# Side chains and strand pairing in a minibinder for ribosomal protein S5-alanine N-acetyltransferase

This site on ribosomal protein S5-alanine N-acetyltransferase, from Gammaproteobacteria, poses a mixed chemical problem: an exposed strand offers backbone hydrogen bonds, while the neighbouring helices mingle nonpolar and charged side chains. All structures and binding outcomes here are computed, and experiments might disagree.

Target: MQVLPRLNTERLLITLLQPADYPLLQDYYRQNEQHLSPWEPLRESDYNQGAEVQKRLTRALTGYSQGKELHFAAYRPGEKEIVALATYSNLIHGPFQACYLGYSIAEKYQGQGLMAEMLIATNAFVFEQLGMHRIMANYMPENIRSERLLNRLGFEKEGLAKSYLKIAGKWRDHVLTAKINPAHLESA

Starting 64-residue minibinder: MEISEKELIKKADKEARKIFKILKKKYGKKFVYITVQINENKKYIIYGNYIGENGTKQVIEEKK

The binder's first strand pairs with the target's, I34 with target N8 and V36 with target R6. From its first helix, D13 forms a salt bridge with target R6, and R17 hydrogen-bonds to the backbone of target T9 and E10. Each variant is one binder substitution made on the incumbent, the best design so far, and compared with it.

## 1. Q37I

When introduced into this binder, Q37I has essentially no predicted effect on binding. Glutamine and isoleucine both rest against target V3 from the first strand, so the more hydrophobic side chain finds no new partner. The starting design remains the incumbent.

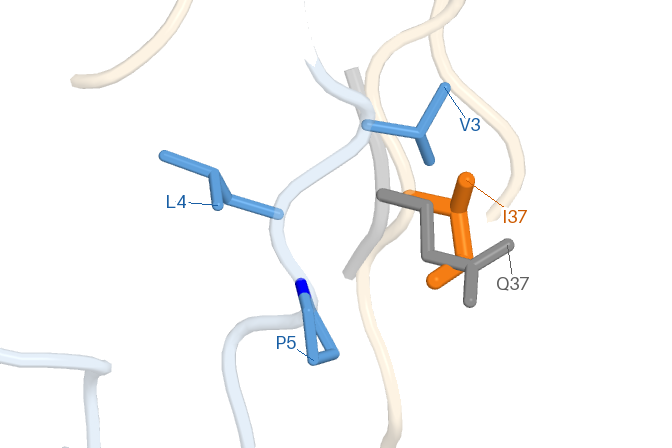
Q37I beside target V3, L4 and P5, with the old side chain gray, the new one orange and target residues blue. Dashes in these pictures mark polar contacts in a single prediction; a bond that most other predictions lack is treated as absent in the text.

## 2. Y33F

With Y33F, the modelled association seems to improve. This first-strand ring keeps its contacts with target L7, A121 and A124 and adds T9. Removing the hydroxyl probably suits a largely nonpolar patch between the target's strand and helix. Y33F is carried forward.

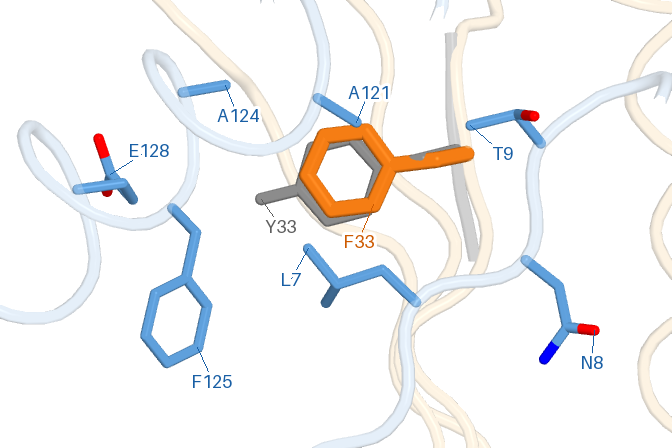
Y33F among target L7, T9, A121 and A124.

## 3. I34P

I34P is predicted to be a strongly affinity-reducing change. I34 makes a backbone hydrogen bond with target N8, whereas the variant has no reliable bound pose. Proline lacks an amide hydrogen and constrains the backbone, which likely disrupts strand pairing.

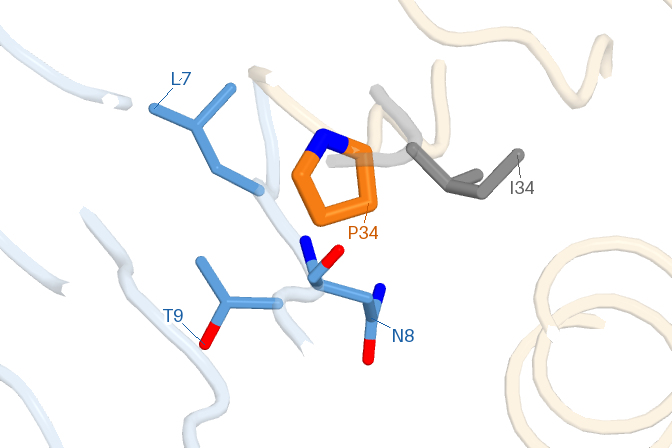
I34P, laid onto the earlier design's pose, beside target L7, N8 and T9.

## 4. F33L

The F33L variant probably binds about equally in the model. Leucine still reaches target L7 and A121 but loses T9 and A124, and binder T35 loses contact with L7. A nonpolar side chain apparently serves here without being aromatic, though the incumbent keeps F33.

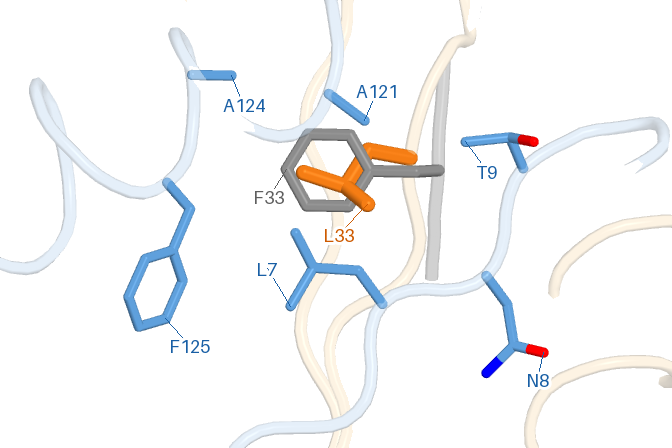
F33L among target L7, T9, A121 and A124.

## 5. F33H

F33H hurts predicted binding. Phenylalanine lies against target L7, T9, A121 and A124, but with histidine the binder cannot be placed confidently. Burying polar ring nitrogens may be costly here, consistent with the preference for phenylalanine over tyrosine.

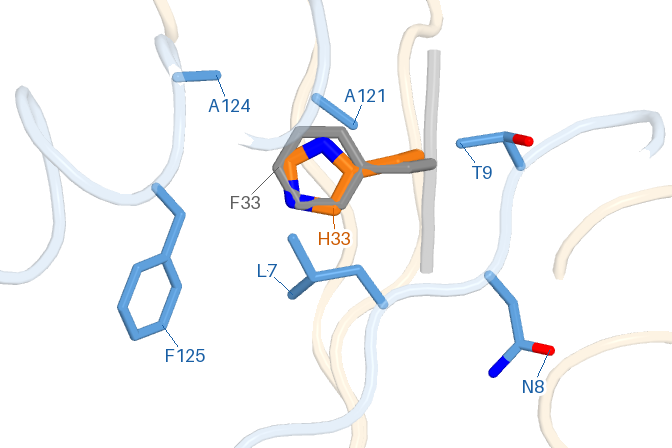
F33H near target L7, T9, A121 and A124.

## 6. V32T

Introducing V32T leaves predicted binding about the same. Threonine resembles valine in shape and keeps this first-strand contact with target I120, so a hydroxyl appears tolerable here. The incumbent retains V32.

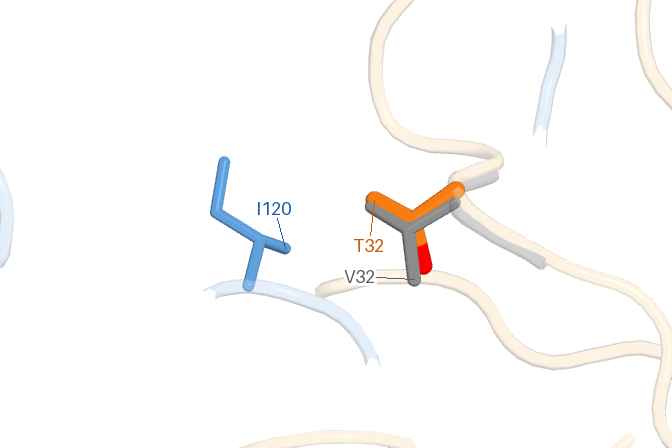
V32T beside target I120.

## 7. N54Y

With N54Y, the computed association seems to deteriorate. Asparagine in this binder loop only grazes target P182 and A183, and tyrosine grazes P182 alone. The ring finds no substantial packing, although such faint contacts do not explain the loss.

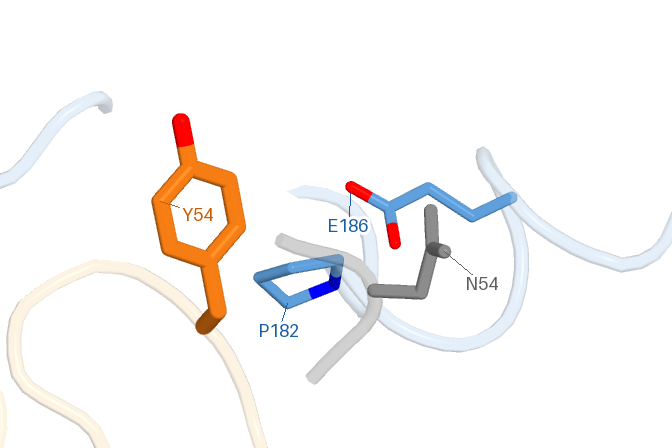
N54Y near target P182 and E186, with the old binder laid onto the new pose.

## 8. F33W

F33W is an affinity-reducing change in the model. Phenylalanine's fit against target L7, T9, A121 and A124 gives way to an uncertain pose. Since the smaller leucine is tolerated, the indole may be too bulky, or its NH poorly accommodated.

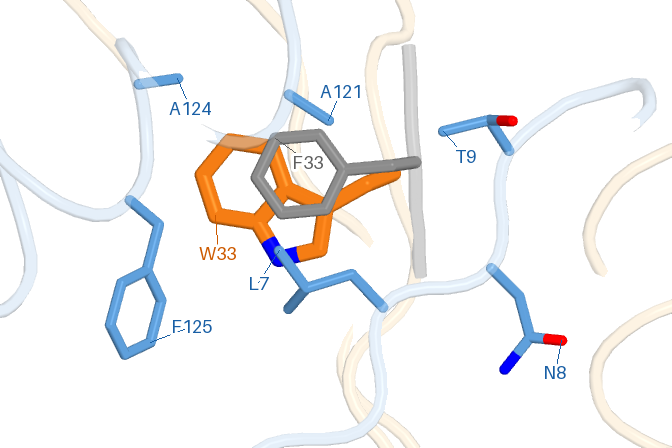
F33W near target L7, T9, A121 and A124.

## 9. G55E

The G55E variant is expected to bind worse. Glycine in the third strand lightly brushes target P182 and A183, while glutamate makes no lasting target contact. Binder N49 gains a hydrogen bond to target E128, but that does not compensate. Glycine's conformational freedom may matter so close to the loop.

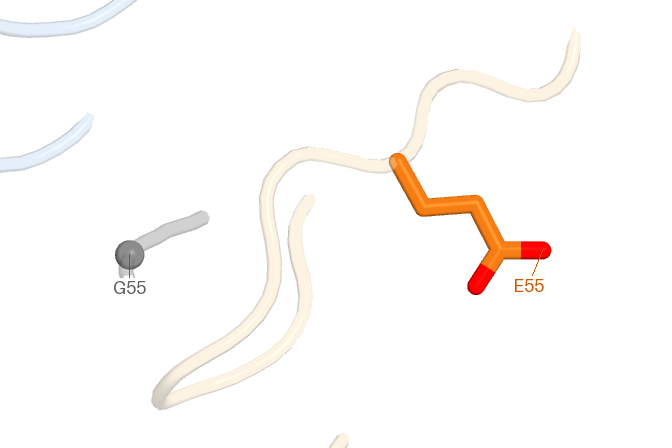
G55E, with the old binder laid onto the new pose and no target residue close enough to draw.

## 10. V36P

V36P hurts modelled binding. Valine's backbone hydrogen bond with target R6 disappears, and proline only skims R6 and N8. As at position 34, the likely cause is disrupted strand pairing.

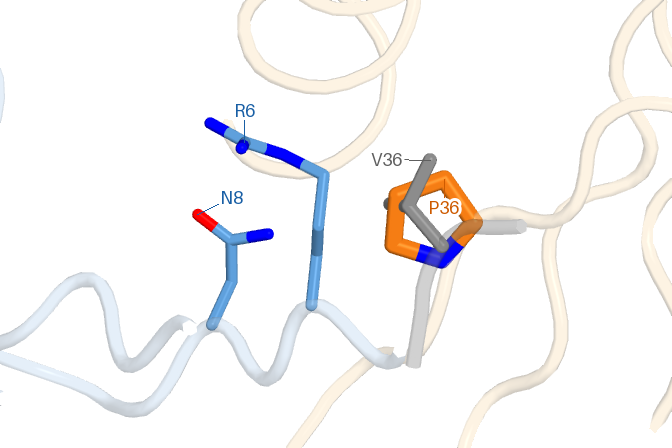
V36P beside target R6 and N8.

## 11. Q37W

When introduced into this binder, Q37W greatly improves predicted binding. In the Y33F incumbent, glutamine has no stable target contact, whereas tryptophan lies against target V3, L4, P5, F125 and Q129. The broad indole apparently spans from the target's N-terminal segment to its helix, which isoleucine did not do in the starting design.

Contacts also shift elsewhere: binder F31 gains target T9, E117 and I120, while binder V32 leaves I120 and F33 leaves L7. Y33F+Q37W becomes the incumbent.

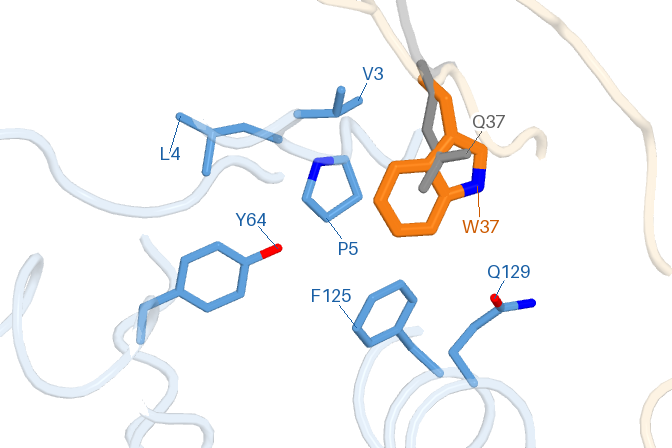
Q37W among target V3, L4, P5, Y64, F125 and Q129.

## 12. V32L

With V32L, the predicted association seems to weaken. Valine now only brushes target T9, while leucine reaches I120. Binder F33 regains target L7 and binder T56 meets E128, but binder F31 loses T9, E117 and I120. The longer side chain may unsettle the incumbent's packing despite making a contact of its own, so V32 stays.

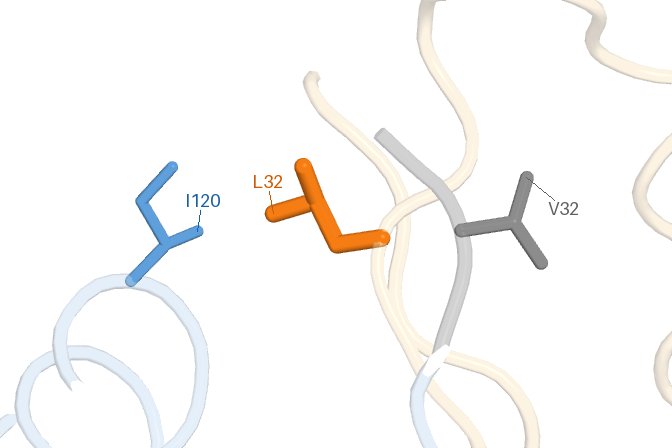
V32L beside target I120.

## 13. F31N

F31N is computed to be a roughly affinity-neutral change. This loop position gives up target T9, E117 and I120. The binder's D13, T35 and W37 also lose target L13, L7 and Q129, respectively. Meanwhile binder K29 forms a salt bridge with target E10 and binder F33 regains L7, which may offset the losses. The incumbent keeps F31.

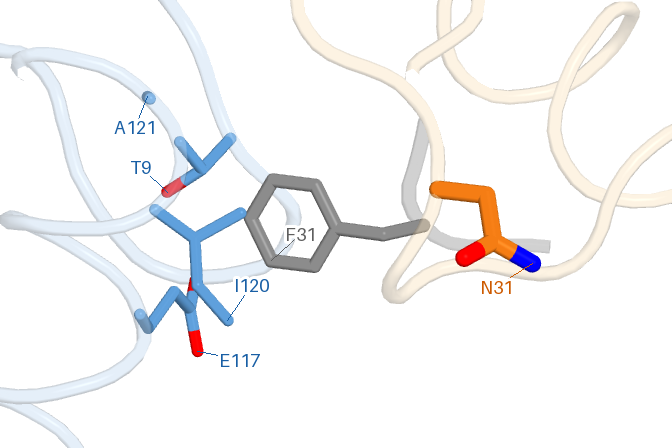
F31N near target T9, E117, I120 and A121.

## 14. F31L

The F31L variant probably binds far worse, according to the model. Leucine also loses target T9, E117 and I120, while binder V32 and F33 return to I120 and L7. Because asparagine is tolerated, losing the ring cannot be the whole explanation. No K29 salt bridge appears here, which may contribute, but the contacts leave the size of the drop unexplained.

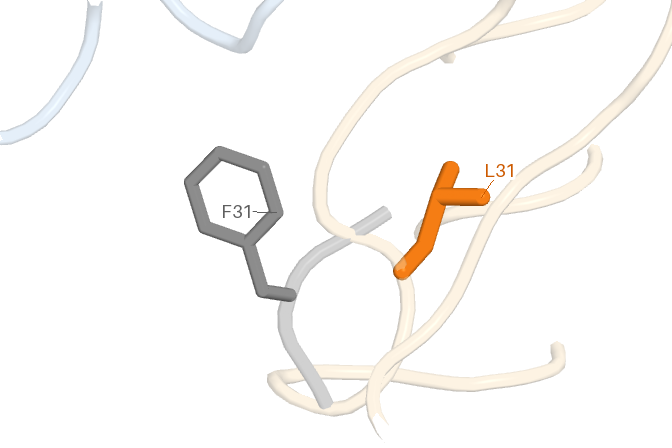
F31L, with the old binder laid onto the new pose and no target residue close enough to draw.

## 15. N54M

N54M severely hurts predicted binding. The loop trades a glancing contact with target P182 for one with E186, and binder F31 loses T9, E117 and I120. Together with N54Y, this suggests that larger, less polar side chains disturb the loop without gaining useful packing, though the mechanism is uncertain.

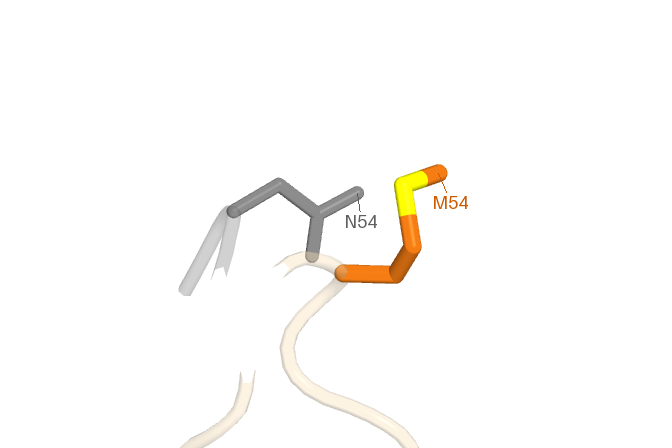
N54M, with the old binder laid onto the new pose and no target residue close enough to draw.

## 16. T35Q

Introducing T35Q greatly impairs predicted binding. Threonine in the first strand rests on target L7, and glutamine keeps that contact while reaching Q129. Binder K24 gains a salt bridge with target E10, and binder V32 and F33 regain I120 and L7, but F31 loses T9, E117 and I120. Despite the new contacts, a long polar side chain may fit less well here than compact, strand-favoring threonine.

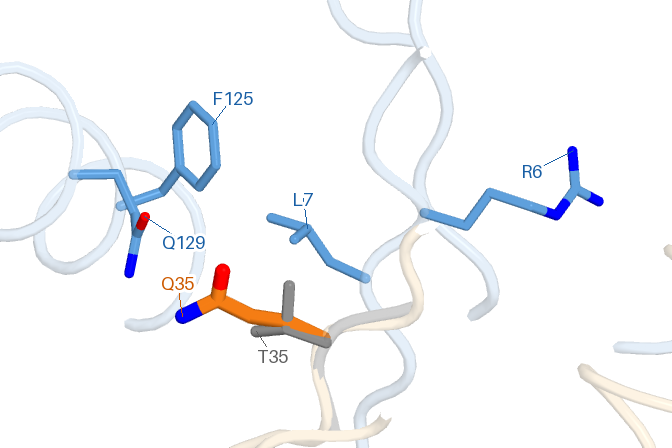
T35Q among target R6, L7, F125 and Q129.

## What this target wants from a binder

The best design is Y33F+Q37W, with a confidently modelled interface and far better predicted binding than the start.

Final sequence: MEISEKELIKKADKEARKIFKILKKKYGKKFVFITVWINENKKYIIYGNYIGENGTKQVIEEKK

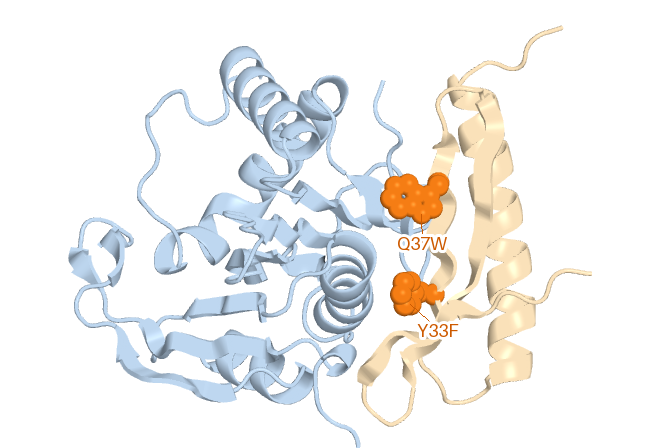
The final complex, with the target pale blue, the binder pale orange and the Y33F+Q37W side chains as orange spheres.

The predictions favor intact backbone pairing from binder positions 34 and 36 to target N8 and R6, with nonpolar packing alongside. Position 37 does best with tryptophan, spanning target V3, L4, P5, F125 and Q129. Position 33 suits a medium-sized nonpolar side chain near target A121, either phenylalanine or leucine. Compact residues are favored at 35, where threonine meets target L7, and at 32, where valine and threonine performed alike before W37 was introduced. Position 31 accepts phenylalanine or asparagine.

The binder's helix also contributes, through I9 and D13 at target R6, and R17 and F20 at T9 and E10. Binder I51 meets target I120, T56 meets P182 and A183, and K57 meets A124 and E128. None of these positions was varied, so their preferences remain open.

The predictions argue against proline at 34 or 36, polar or oversized rings at 33, leucine at 31 or 32, and glutamine at 35. They also favor keeping N54 and G55 over the larger replacements tried.